Substitutions in a minibinder against ribosomal protein L18

The surface this binder covers is a set of strands bearing aromatic and small polar side chains, bordered by loops and helical segments that carry charged groups. It belongs to 50S ribosomal protein L18 from the Closterium peracerosum-strigosum-littorale complex. The 89-residue binder lies against it through helices 1 and 3.

Target sequence: MARATKFVKPIVLSVFMSNRYIYAQVVHQPTAFTLASASSIEAPLRKSLTSTSDKIAATEVGKALASRMLDKQIGAVAFELGPTQMYHGKLKSLLDALTGSGVKLL

Starting binder sequence: DKLVKQIVKYITQQVKDKFDEILDLLDDDDVEEAFEILEDLLNDVIKRAEDFLSSSSDEDSKLLIKQLIQLIKNMIKHFKNVVLALLES

Predicted complex (target, then binder):
């Protein structure tokens, strides 16, 4: 098995969602070190949200993540759909907010 | 690879279920119990990682599990900070 492709894109977005929360982190893939993260349950977002798991929450998580990435001069991130993920719904809202805030998806 | 994918899916689902339980506790104002469960979750994740790494000889499988475990540790750390902020309010 060739191993070379595991590190083609070193900065990646990882998204975890449930019926109760949305969490996203931007990591340095070789080390899994978190460069930036945001969630719908943290105080800055939670206090302004009526739901922590809907499309509005996903949009706010994407905006917060983008702001934190740009503050650290991280302007691009790789994302690939997982086996059960599709580019629609909450995931689309989060990704669109991320790109709409100035972060490039690779 | 098929086996590793099944293990990754299982661990991920178990962690998601536990985080939902923690949020239920927060809805009921059981903040201290939620924090205790987060600490237990962190210890359980570390133990599962040690058990898998000691029982496996496949380096590709070990790498995937190490990456998954570190991502989960990062998420637990985030949730702990959320819960701690509630305890300090």
């Amino acid at each position: 098995m060739a191993r070379a492709t595991k590190f083609v894109k070193p900065i990646v977005l990882s998204v975890f969602m449930s019926n109760r929360y949305i969490y996203a982190q931007v990591v340095h893939q070789p080390t899994a070190f978190t460069l930036a993260s945001a969630s719908s349950i943290e105080a800055p977002l939670r206090k302004s949200l009526t739901s922590t798991s809907d499309k509005i929450a996903a949009t706010e998580v994407g905006k917060a993540l983008a702001s934190r990435m740009l503050d650290k001069q991280i302007g691009a991130v790789a994302f690939e759909l997982g086996p059960t993920q599709m580019y629609h719904g909450k995931l689309k809202s989060l990704l669109d907010a991320l790109t709409g805030s100035g972060v490039k998806l690779l | 690879d098929k086996l590793v994918k099944q293990i990754v899916k299982y661990i991920t689902q178990q962690v998601k279920d536990k985080f939902d339980e923690i949020l239920d506790l927060l809805d009921d104002d059981d903040v201290e119990e939620a924090f205790e469960i987060l600490e237990d979750l962190l210890n359980d994740v570390i133990k599962r990682a040690e058990d898998f790494l000691s029982s496996s000889s496949d380096e590709d499988s070990k790498l995937l599990i190490k990456q998954l475990i570190q991502l989960i540790k990062n998420m637990i750390k985030h949730f702990k900070n959320v819960v701690l902020a509630l305890l300090e309010s």

Every structure and outcome here is computed, not measured. Each variant is made from, and compared with, the incumbent, the best design so far. Substitutions are always in the binder, and target residues are labelled as such.

1. Problem: On helix 3, Q67 grazes target Q29 and A32, while F79 rests on target Y21 and I41. Is Q67R/F79M tolerated without loss of predicted affinity? Solution: Yes, predicted affinity even improves, and this becomes the incumbent. R67 lies against target Q29, M79 keeps target I41, and binder T12, V15 and K16 gain contact with target F16, although binder L23 loses a backbone hydrogen bond to target R20. Flexible methionine may let helix 1 settle closer, but neither substitution is tested alone.

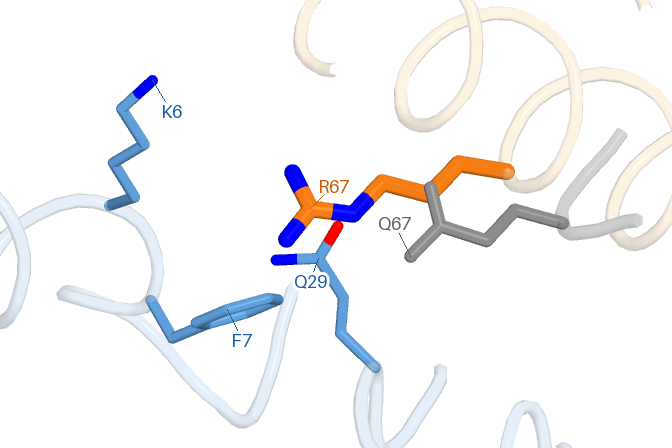
Q67R near target K6, F7 and Q29, with the old side chain gray, the new one orange and target residues blue. In every panel, a dashed line is a polar contact in that particular model; the text goes by what most predictions agree on, which may be fewer bonds.

2. Problem: Binder V15 on helix 1 touches target F16, and N74 on helix 3 hydrogen-bonds to target Q25 and T34. True or false: V15I/N74G would boost predicted affinity. Solution: False; predicted affinity stays about level, and the incumbent remains. I15 keeps target F16, while G74 makes a backbone hydrogen bond to target Y23. New contacts, including binder L71 with target F16, may offset the lost asparagine bonds.

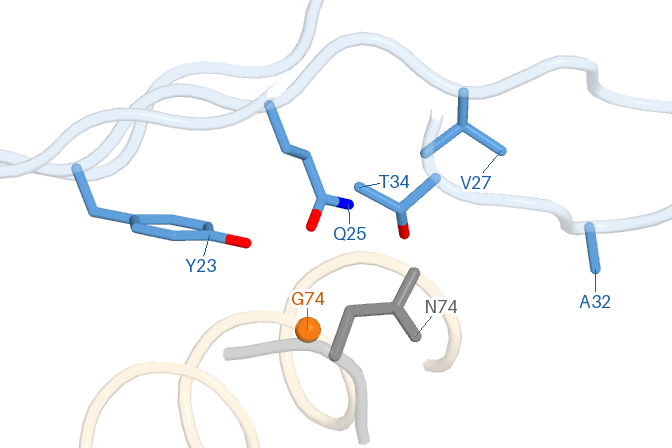
N74G with target Y23, Q25 and T34.

3. Problem: Binder V15 and K16 both touch target F16, K16 also meets target M17 and S18, and V82 on helix 3 contacts target I41. Is V15Y/K16I/V82F a favorable change? Solution: No, it is predicted to be strongly unfavorable. No reliable bound arrangement emerges. Aromatic rings may crowd spaces that suit valine, though the lost lysine could also matter.

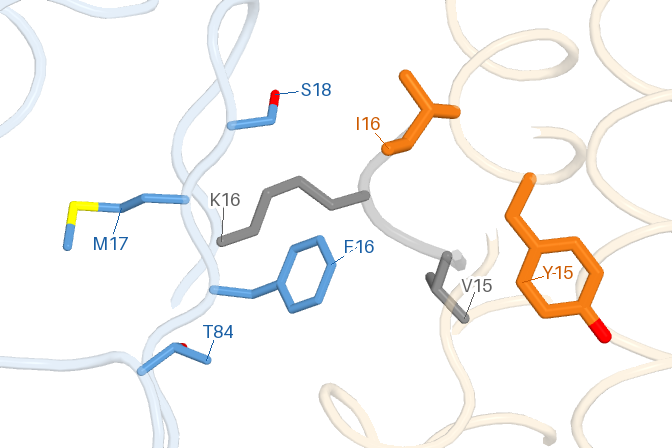
V15Y/K16I overlaid on the incumbent's pose, near target F16, M17 and S18.

4. Problem: On helix 3, D60 forms a salt bridge with target K6, and V82 sits against target I41. Should I expect D60L/V82I to boost binding? Solution: No, expect a steep decline. The binder cannot be placed with confidence. Leucine cannot pair with a positive charge, and isoleucine adds bulk; either could be responsible.

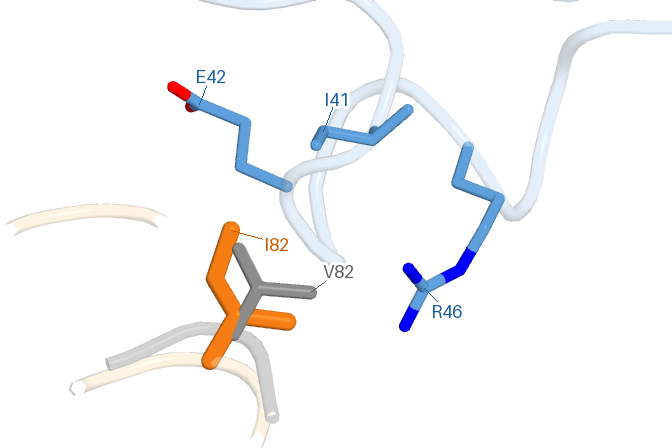
V82I overlaid on the incumbent's pose, near target I41, E42 and R46.

5. Problem: On helix 3, M75 lies on target F16 and Y23, while H78 touches target Y23 and hydrogen-bonds to target S39. Were the binder to carry M75I/H78V, how would it fare? Solution: Likely far worse than the incumbent, with no dependable pose. Shorter, branched side chains probably reach this surface poorly, and valine cannot replace histidine's hydrogen bond.

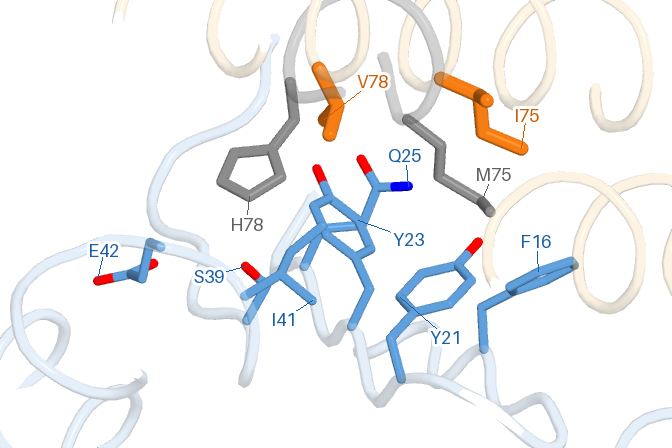
M75I/H78V overlaid on the incumbent's pose, near target F16, Y23 and S39.

6. Problem: F19 on helix 1 leans on target Y21, while E39 on helix 2 has no lasting target contact. Is F19V/E39K tolerated without loss of predicted affinity? Solution: Yes, predicted affinity even improves greatly, and both substitutions carry forward. V19 touches target F16 as well as Y21. Binder L71, M75 and H78 gain target Y23, Y21 and E42, respectively, while some peripheral contacts disappear. The smaller valine may let both helices seat better over the target's rings, although the charge reversal could contribute.

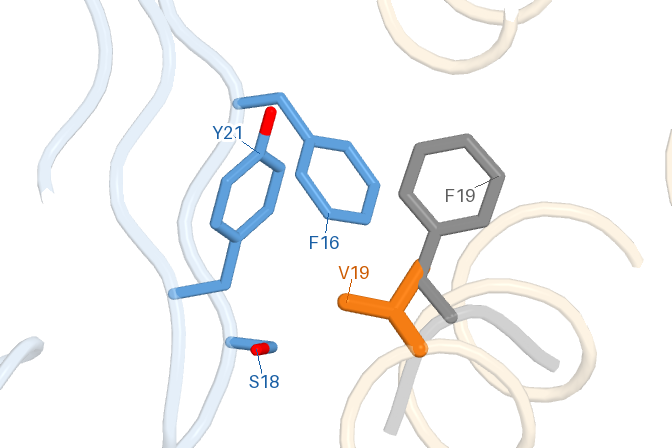
F19V with target F16, S18 and Y21.

7. Problem: L26 on helix 1 just brushes target R46, and D60 now lacks a steady partner on the target. True or false: L26A/D60M would boost predicted affinity. Solution: False; predicted affinity falls sharply, and the binder's placement is uncertain. Direct contacts do not explain this; the binder's own fold may be affected.

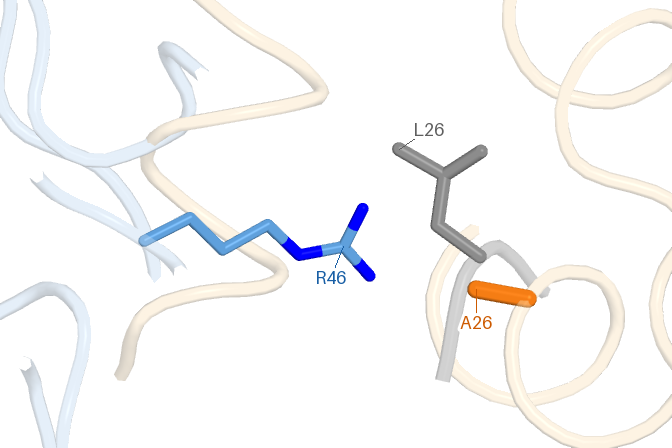
L26A overlaid on the incumbent's pose, near target R46.

8. Problem: D20 on helix 1 hydrogen-bonds to target S18 and the backbone of target N19 and R20. L86 on helix 3 grazes target R46. Is D20N/L86I a favorable change? Solution: No, the prediction is very unfavorable and gives no trustworthy complex. Aspartate accepts hydrogen bonds through both side-chain oxygens, so neutral asparagine may suit this loop less well. An effect of L86I cannot be excluded.

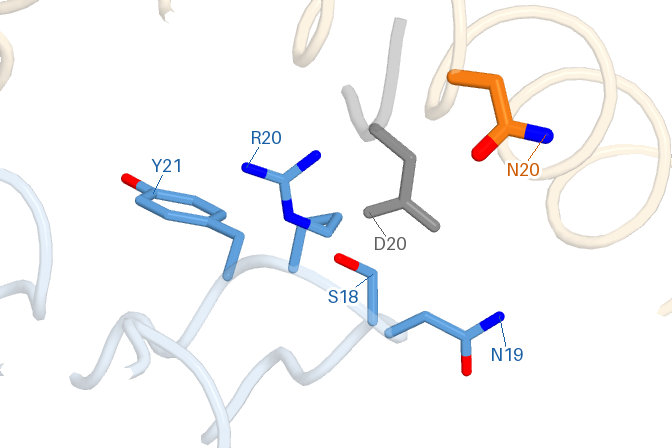
D20N overlaid on the incumbent's pose, near target S18, N19 and R20.

9. Problem: L71 on helix 3 nestles against target S14, Y23 and Q25, and N74 hydrogen-bonds to target Q25 and T34. Should I expect L71Y/N74S to boost binding? Solution: No, expect a large decline, with the bound position unresolved. Since variant 2 tolerates losing N74, the bulky, more polar tyrosine is the likelier cause, though serine need not behave like glycine.

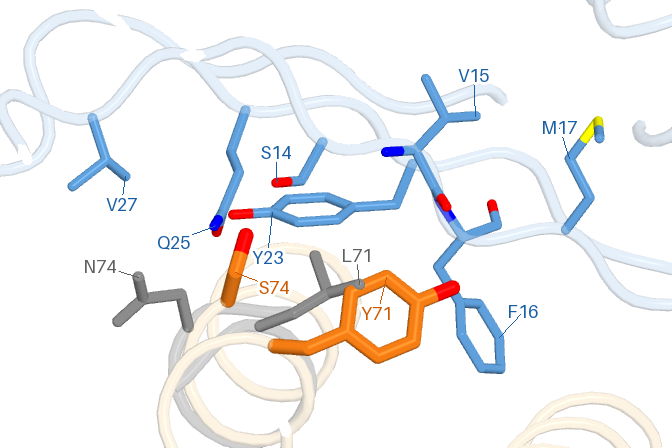
L71Y/N74S overlaid on the incumbent's pose, near target S14, Y23 and Q25.

10. Problem: D20 bonds to target S18 through R20, M75 covers target F16, Y21 and Y23, and M79 now touches target Y21. How would a binder carrying D20E/M75L/M79V fare? Solution: Likely far worse than the incumbent; no convincing complex appears. Glutamate keeps the charge but may overshoot the loop, while leucine and valine may lack methionine's reach.

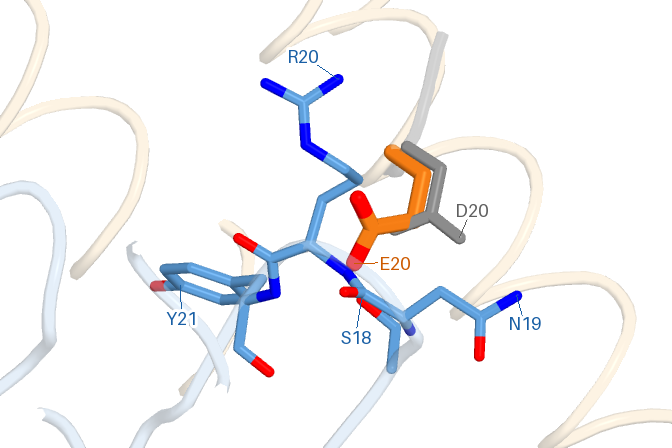
D20E overlaid on the incumbent's pose, near target S18, N19 and R20.

11. Problem: D20 holds target S18 through R20, and L71 contacts target S14, Y23 and Q25. Is D20H/L71Y tolerated without loss of predicted affinity? Solution: No, much predicted affinity is lost, along with a reliable pose. Histidine lacks aspartate's shape and negative charge, and tyrosine may again crowd the strands. Their effects cannot be separated.

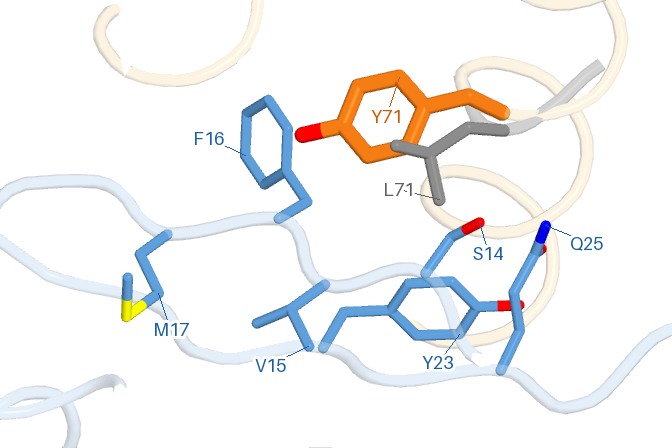
L71Y overlaid on the incumbent's pose, near target S14, F16, Y23 and Q25.

12. Problem: On helix 3, Q70 hydrogen-bonds to target Q29, L71 meets target S14, Y23 and Q25, and L86 skims target R46. True or false: Q70F/L71F/L86A would boost predicted affinity. Solution: False; predicted affinity goes down. F70 trades the hydrogen bond for contact with target V27 and A32, F71 adds target F16, and A86 makes no lasting contact. The extra hydrophobic contact apparently fails to repay the lost bond or other costs.

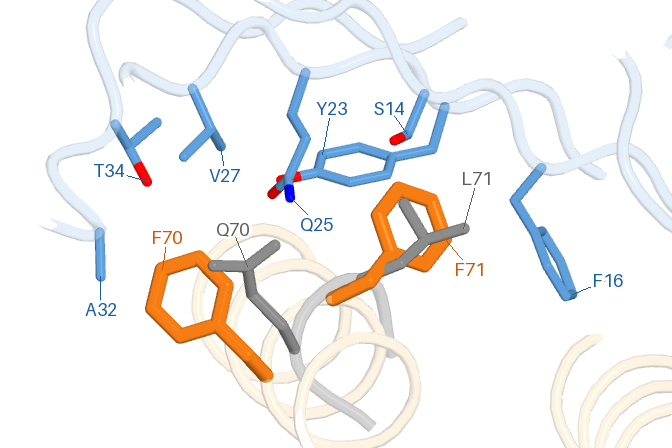
Q70F/L71F with target F16, Y23, V27 and A32.

13. Problem: On helix 1, K9 touches target T84 and L23 touches target R20 and I41, while L86 on helix 3 scarcely reaches target R46. Is K9R/L23I/L86E a favorable change? Solution: It is predicted to be about neutral, so the incumbent stays. R9 loses steady contact, I23 adds target Y21, and E86 forms a salt bridge with target R46. Binder L71's contacts also shift, and gains and losses may cancel.

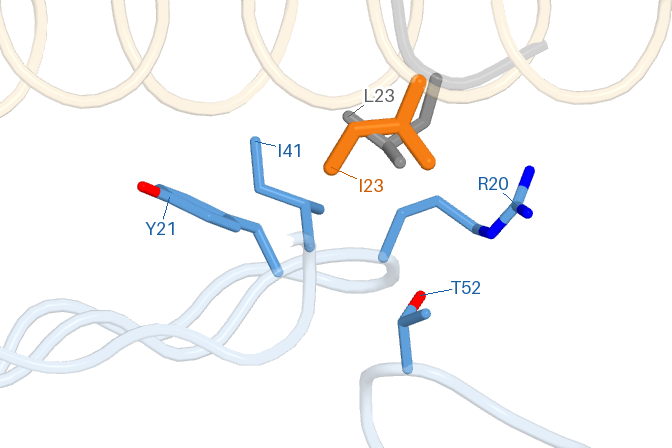
L23I with target R20, Y21 and I41.

14. Problem: D27 on helix 1 forms salt bridges with target R20 and R46, and Q70 hydrogen-bonds to target Q29. Should I expect D27E/Q70M to boost binding? Solution: No, expect a severe decline, without a clear bound geometry. The longer acid may sit poorly between the arginines, and methionine cannot reproduce glutamine's hydrogen bond.

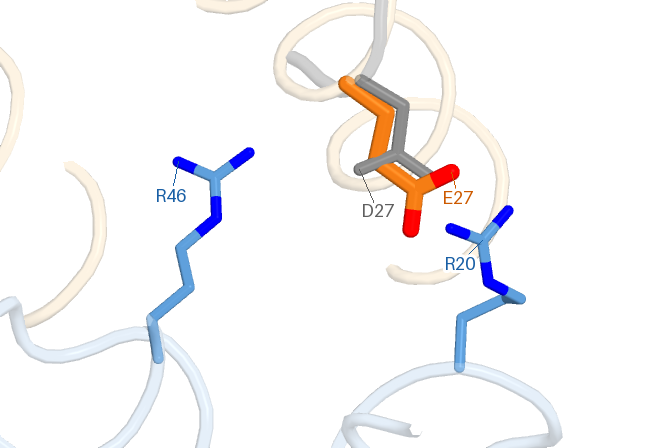
D27E overlaid on the incumbent's pose, near target R20 and R46.

15. Problem: L26 lightly contacts target R46, and V82 rests on target I41. Were the binder to carry L26I/V82Y, how would it fare? Solution: Likely far worse than the incumbent, with no secure placement. Every variant enlarging V82 fares badly, suggesting limited room, although each includes other substitutions.

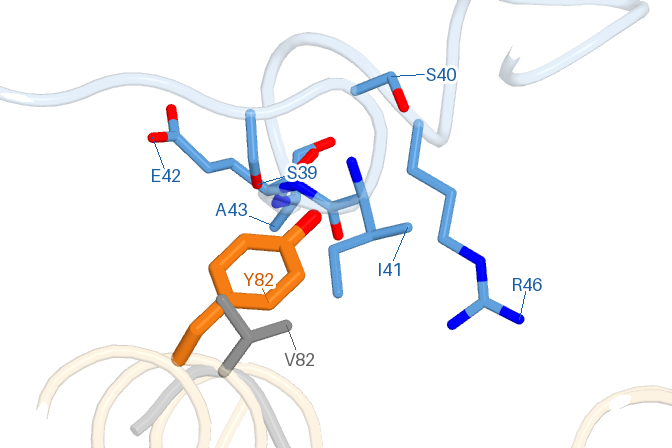
V82Y overlaid on the incumbent's pose, near target I41, E42 and R46.

16. Problem: L23 contacts target R20 and I41, L26 grazes target R46, and D60 has no steady target partner. Is L23V/L26I/D60E tolerated without loss of predicted affinity? Solution: Yes, predicted affinity even improves, making this the incumbent. V23 adds target Y21, I26 brushes target I41 and R46, and E60 stays unengaged. Compact valine may fit better, but I23 also reaches target Y21 in the neutral variant 13, so that contact does not settle the cause. Tolerance of L26I here points to V82Y as the liability in variant 15.

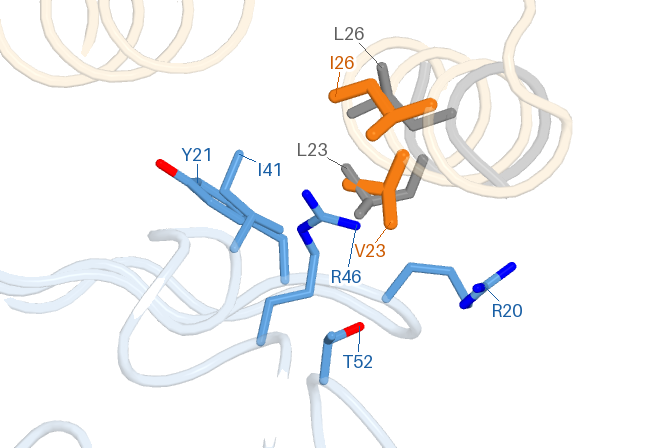
L23V/L26I with target R20, Y21, I41 and R46.

Variant 16 is the best design overall. It carries F19V/L23V/L26I/E39K/D60E/Q67R/F79M, has a confidently modelled interface and is predicted to bind far better than the starting design.

Final binder sequence: DKLVKQIVKYITQQVKDKVDEIVDLIDDDDVEEAFEILKDLLNDVIKRAEDFLSSSSDEESKLLIKRLIQLIKNMIKHMKNVVLALLES

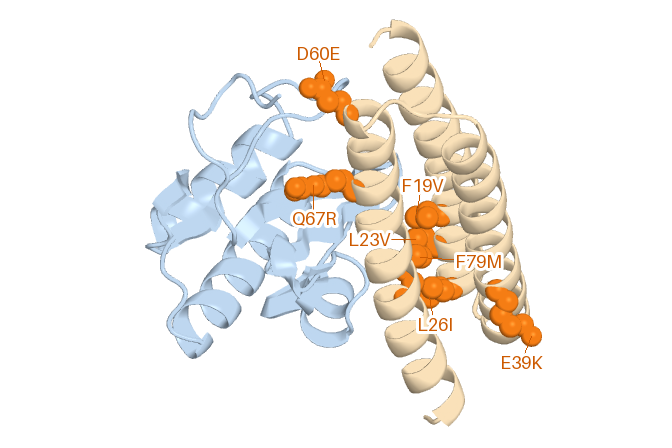
The final complex, with the target pale blue, the binder pale orange and side chains that differ from the start as orange spheres.

The predictions favor modest hydrophobic side chains over the target patch formed by F16, Y21, Y23 and I41: valines at binder positions 15, 19, 23 and 82, leucine at 71, and flexible methionines at 75 and 79. Around that patch, they favor keeping binder D20 at target S18 through R20, binder D24 and D27 beside target R20, binder H78 at target S39, and binder Q70 and R67 by target Q29. Binder N74 bonds to target Q25 but appears more dispensable.

The predictions disfavor variants that put aromatic rings at binder position 71, enlarge V82, swap M75 for a branched residue, make D60 or Q70 hydrophobic, or alter D20 or D27 even conservatively. Because the substitutions come in groups, these preferences are inferences, but together they point to compact hydrophobic packing bordered by precisely placed polar groups.